Engineer: The site on this target, the molybdopterin synthase sulfur carrier subunit from Euryarchaeota, sets a strand beside a helical surface where charged and greasy side chains mingle. How does a nanobody satisfy both kinds of chemistry in one patch?

The target sequence is: MSVKIRFFARFRELLGTDVLATPAPGMTLSGLVKDVAGENKEGYDAIFDEQGAFREFVILMRNTKRVDTADAEKILVTDGDEVAVFPPVAGG

The starting nanobody is: QLQLVESGGGLVQAGGSMRLSCAASRNIDDYSMGWHRQAPGKQRELVAKILPGVILQADSVKGRFTISRDNTKNTVYLQMNSLKVEDTAVYYCAASLRLGSADYWGQGTQVTVSS

Analyst: All the structures and binding outcomes here come from computation, and none from measurement. Numbering runs sequentially along each chain, without an antibody scheme.

At the start, the binder's CDR2 lies along the target's strand, with Gly53, Ile55 and Gln57 making backbone hydrogen bonds to target Ala24, Thr22 and Leu20. CDR3 reaches the helical surface at target Gly38 and Tyr44.

Engineer: What happens with tyrosine in place of Leu51, in the binder's CDR2?

Analyst: Predicted binding is much weaker. The leucine only grazes target Asp35, yet with tyrosine the binder has no reliable placement. The ring may be too bulky, though that faint contact doesn't explain so large a loss.

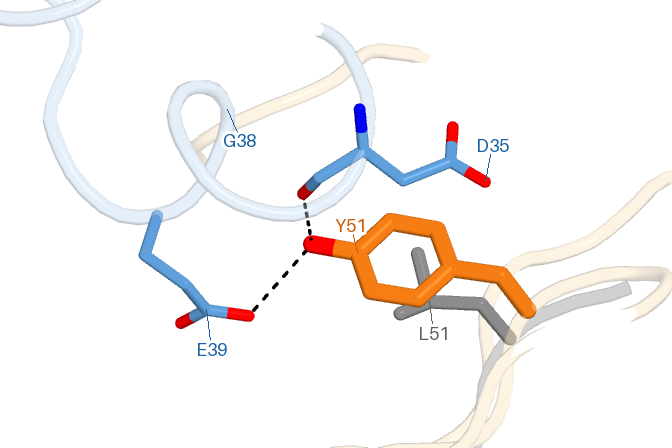
Tyrosine in place of binder Leu51, with the old side chain gray, the new one orange, and target Asp35, Gly38 and Glu39 blue. Here and below, any dashes link polar atoms that lie close in one sampled model; a bond that most other predictions lack is treated as absent in the text.

Engineer: And valine in place of Leu56, further along CDR2?

Analyst: Predicted affinity is far lower. Leucine rests against target Val19, Ala21 and Val36, spanning strand and helix, while the variant has no dependable bound structure. Valine is also greasy but probably too short to bridge them.

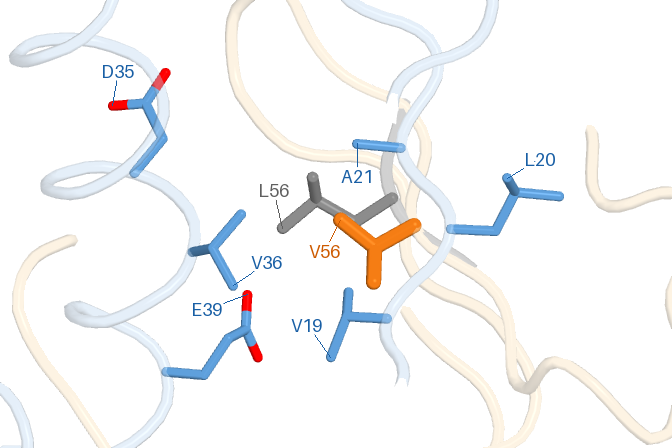
Valine in place of binder Leu56, with target residues including Val19, Ala21 and Val36.

Engineer: In CDR3, what does aspartate in place of Gly100 do?

Analyst: It is predicted to diminish binding sharply. The glycine makes a backbone hydrogen bond with target Gly38, and with aspartate the docking becomes uncertain. Such a close approach may leave no room for a charged side chain.

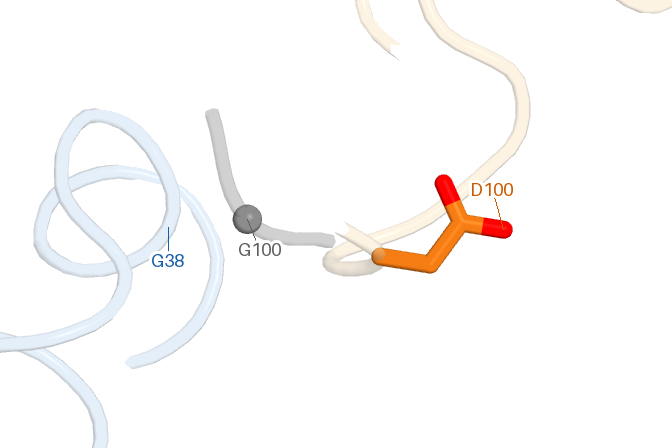
Aspartate in place of binder Gly100, overlaid on the earlier pose beside target Gly38.

Engineer: How about valine in place of its neighbor Leu99?

Analyst: Predicted binding is essentially unchanged. Both side chains lie against target Tyr44, so either seems to give that ring enough nonpolar surface. The change isn't kept, and the starting design remains the current lead.

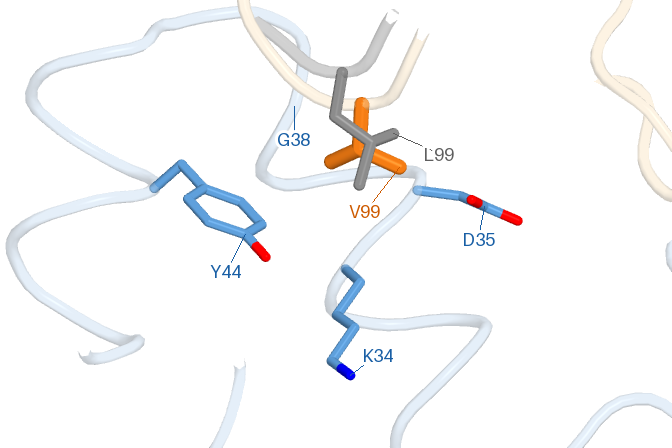
Valine in place of binder Leu99, with target Lys34, Asp35, Gly38 and Tyr44.

Engineer: Back in CDR2, what comes of asparagine in place of Lys49?

Analyst: Predicted binding is greatly reduced. Lysine leans on target Glu39 and forms a salt bridge with it. Asparagine is short and neutral, so losing that charge pair is a likely reason no trustworthy complex emerges.

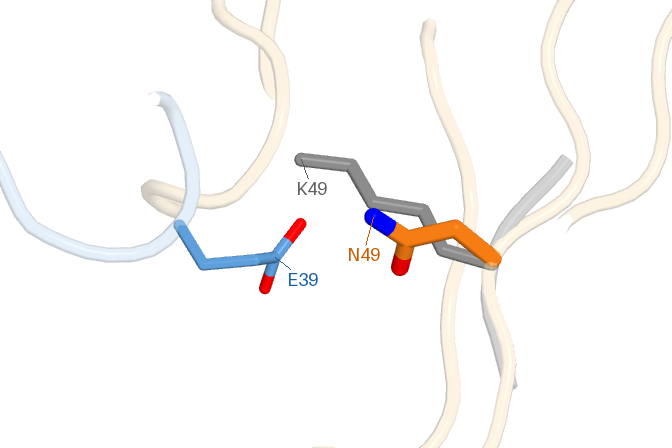
Asparagine in place of binder Lys49, overlaid on the earlier pose beside target Glu39.

Engineer: The next step puts tyrosine in place of Arg98, in CDR3. How does it fare?

Analyst: Predicted binding is stronger, and this becomes the current lead. Arginine has no lasting contact, whereas tyrosine hydrogen-bonds to the backbone of target Lys34 and lies against Lys34, Asp35 and Gly38. A flat ring with a polar tip seems to suit this helix face.

Binder Leu99 also gains packing and a backbone hydrogen bond with target Gly38, and binder Val54 trades target Met27 for Leu32.

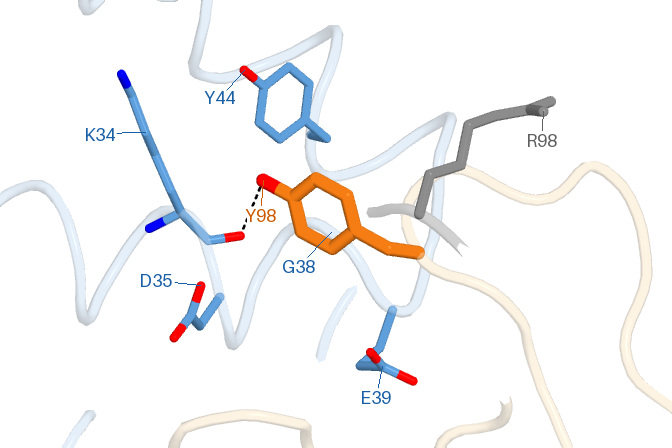
Tyrosine in place of binder Arg98, with target Lys34, Asp35, Gly38, Glu39 and Tyr44.

Engineer: With Tyr98 carried forward, what about tyrosine in place of Lys49?

Analyst: Predicted affinity is much lower. Lysine holds its salt bridge to target Glu39 in the current lead, but the variant can't be placed with confidence. A small and a large neutral replacement fare alike, which suggests the positive charge matters.

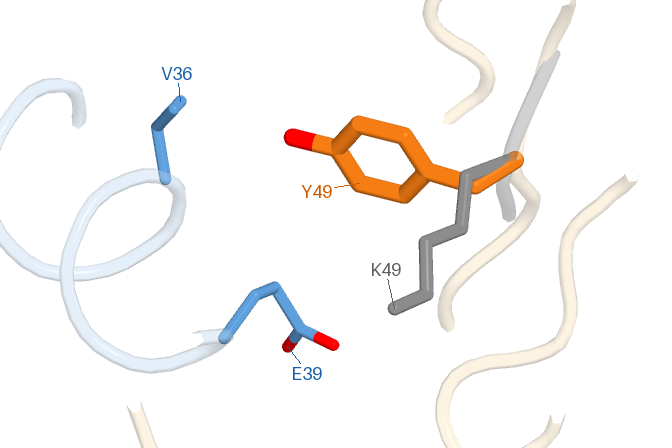
Tyrosine in place of binder Lys49, overlaid on the earlier pose with target Val36 and Glu39.

Engineer: And valine in place of Tyr98?

Analyst: That gives far weaker predicted binding. Valine keeps none of the ring's contacts with the helix, and binder Leu99 loses its hydrogen bond to target Gly38. Packing gained elsewhere, such as binder Leu46 against target Glu39, doesn't compensate. Tyrosine's benefit therefore appears to come from its own reach and hydroxyl, beyond simply removing arginine.

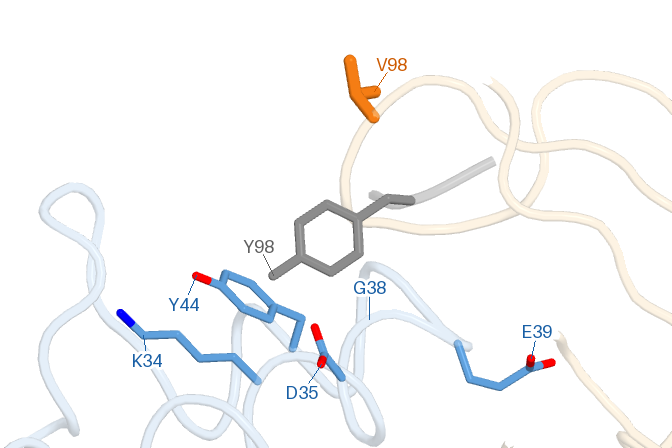
Valine in place of binder Tyr98, with target Lys34, Asp35, Gly38, Glu39 and Tyr44.

Engineer: What follows from leucine in place of Ile55, in CDR2?

Analyst: Predicted binding is reduced. The backbone hydrogen bond to target Thr22 survives, and leucine even adds packing there, so the contacts don't account for the result. Possibly isoleucine, which branches close to the backbone, holds the strand shape better.

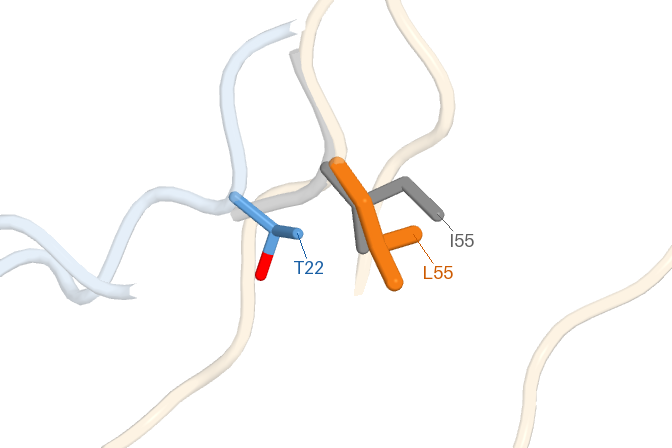
Leucine in place of binder Ile55, beside target Thr22.

Engineer: What does lysine in place of Leu51 do?

Analyst: It is predicted to diminish binding greatly. In the current lead, this leucine sits against target Glu39. Lysine could in principle pair with that acid, but no credible bound arrangement appears. A nearby opposite charge may not repay the cost of partly burying a lysine.

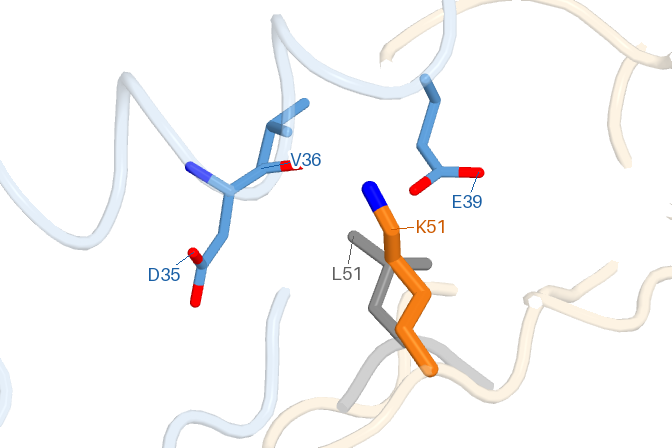
Lysine in place of binder Leu51, overlaid on the earlier pose with target Asp35, Val36 and Glu39.

Engineer: Staying in CDR2, how about tyrosine in place of Gln57?

Analyst: Predicted binding is much weaker. Glutamine pairs backbone to backbone with target Leu20, and the variant's position is unresolved. Tyrosine has the same backbone groups, so that contact alone offers no explanation.

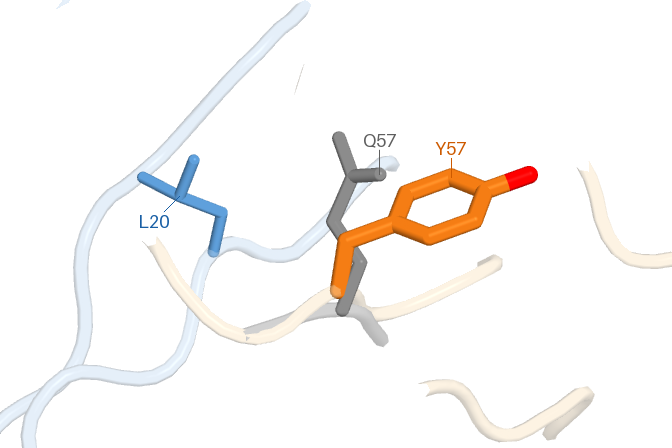
Tyrosine in place of binder Gln57, overlaid on the earlier pose beside target Leu20.

Engineer: And asparagine in place of Leu51?

Analyst: Predicted affinity comes out far lower. Leucine's contact with target Glu39 gives way to an uncertain fit. Asparagine is near leucine in size but polar, and taken with tyrosine and lysine, it suggests this position needs a medium-sized nonpolar side chain. The current lead still carries only the Tyr98 change.

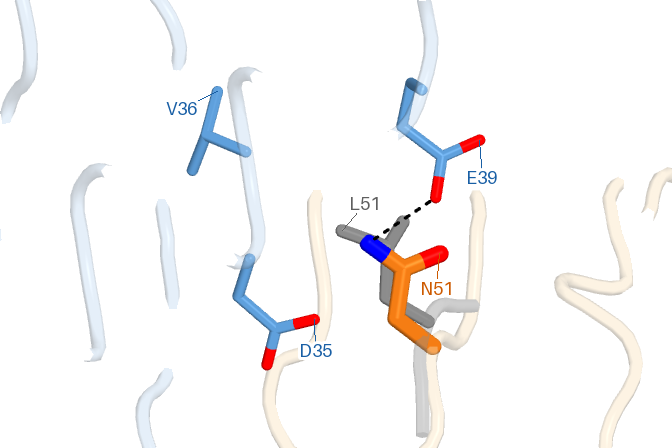
Asparagine in place of binder Leu51, with target Asp35, Val36 and Glu39.

Engineer: Over in CDR3, what happens with arginine in place of Leu99?

Analyst: Predicted binding is weaker. Leucine touches target Gly38 and Tyr44 and shares a backbone hydrogen bond with Gly38, while arginine holds nothing steadily. Binder Asp59 gains a salt bridge to target Lys4, but other packing goes, including binder Tyr98 against target Lys34. A long, charged side chain seems a poor match for this spot.

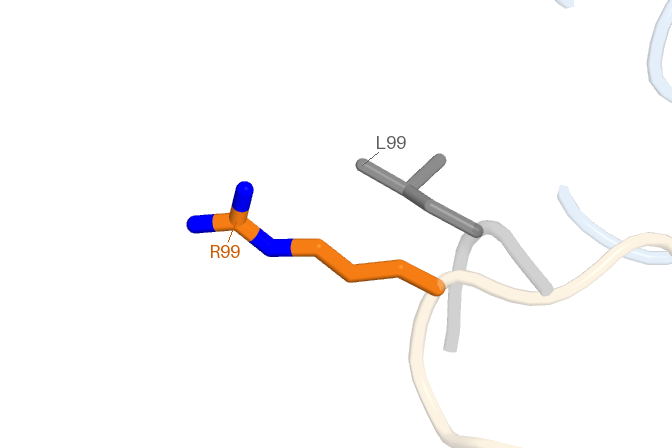
Arginine in place of binder Leu99, with the old binder overlaid on the new pose and no target residues drawn.

Engineer: What about serine in place of Val54, in CDR2?

Analyst: Predicted affinity is higher, so Ser54 joins Tyr98 in the current lead. Valine touches target Ala21, Thr22, Pro23 and Leu32. Serine keeps only Pro23 of these, but hydrogen-bonds to target Asp35 through both side chain and backbone. Satisfying that carboxylate is apparently worth more than the lost packing.

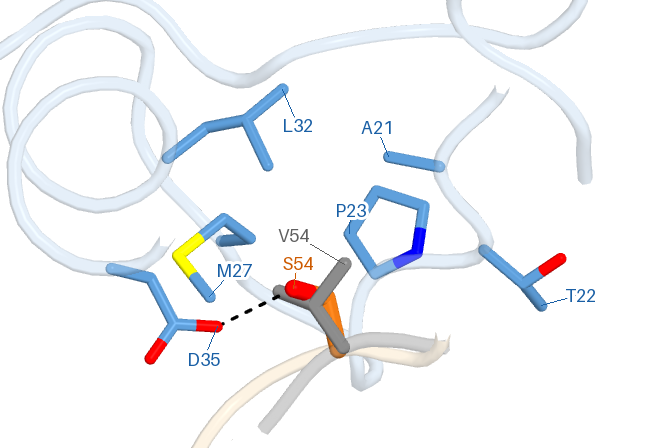
Serine in place of binder Val54, with target Ala21, Thr22, Pro23, Met27, Leu32 and Asp35.

Engineer: On that design, how does asparagine in place of Leu99 fare?

Analyst: Predicted binding is sharply reduced. Asparagine keeps the backbone bond to target Gly38 and adds packing and a backbone bond with target Lys41, but gives up leucine's packing against Gly38 and Tyr44. Binder Tyr98 also loses its hold on target Lys34. Since valine is tolerated and arginine isn't, a nonpolar residue here may both cover target Tyr44 and help seat the loop.

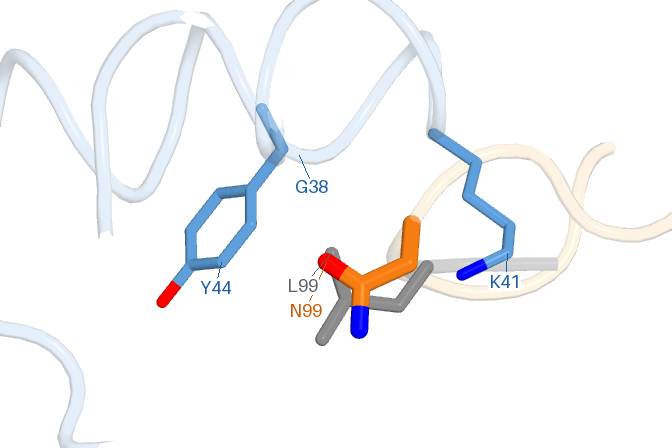
Asparagine in place of binder Leu99, with target Gly38, Lys41 and Tyr44.

Engineer: The next step puts arginine in place of Gly53, in CDR2. What is the result?

Analyst: It is predicted to boost binding, and the change is kept. Glycine's backbone hydrogen bonds to target Ala24 and Asp35 persist, while arginine adds packing against target Met27 and Gly31 and a hydrogen bond to the Gly31 backbone. Its long stem and polar tip seem to reach surface that glycine can't, outweighing the contact that binder Ser54 loses with target Pro23.

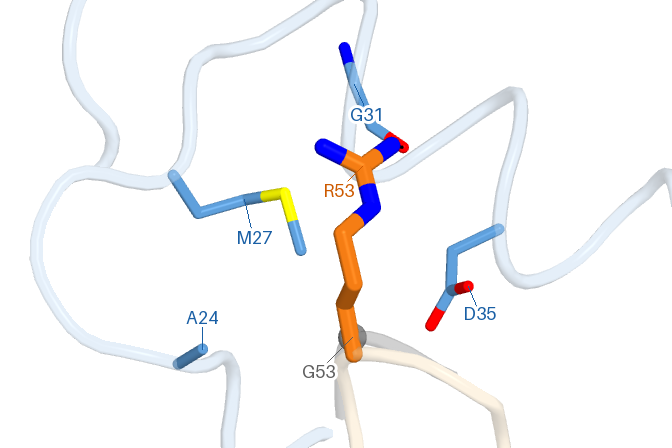
Arginine in place of binder Gly53, with target Ala24, Met27, Gly31 and Asp35.

Engineer: Which design comes out best overall?

Analyst: The one with arginine in place of Gly53, serine in place of Val54 and tyrosine in place of Arg98. Its predicted binding is far stronger than the starting design's, and its interface is modelled with confidence.

Its sequence is: QLQLVESGGGLVQAGGSMRLSCAASRNIDDYSMGWHRQAPGKQRELVAKILPRSILQADSVKGRFTISRDNTKNTVYLQMNSLKVEDTAVYYCAASLYLGSADYWGQGTQVTVSS

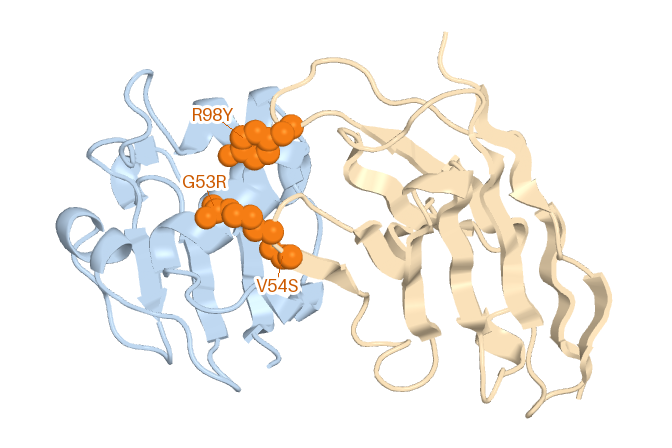
The whole final complex, with the target pale blue, the binder pale orange and the side chains that differ from the start as orange spheres.

Engineer: So what does this target want from a binder?

Analyst: The predictions favor a CDR2 that pairs its backbone with the target's strand, keeping Ile55 and Gln57, with Leu56 reaching target Val19, Ala21 and Val36. Around target Glu39, they favor a positive charge at binder position 49 and leucine at 51. A small hydrogen-bond donor at binder position 54 suits target Asp35, and arginine at 53 extends the interface to target Met27 and Gly31. In CDR3, they favor tyrosine at 98 against the helix, leucine or a similar nonpolar residue at 99 against target Tyr44, and glycine at 100.

On the binder, they argue against neutralizing position 49, putting polar or bulky residues at 51, shortening 56 or 98, and placing polar or charged side chains at 99 or aspartate at 100. They also disfavor leucine at 55 and tyrosine at 57, so a residue that touches the target only through its backbone isn't necessarily free to change.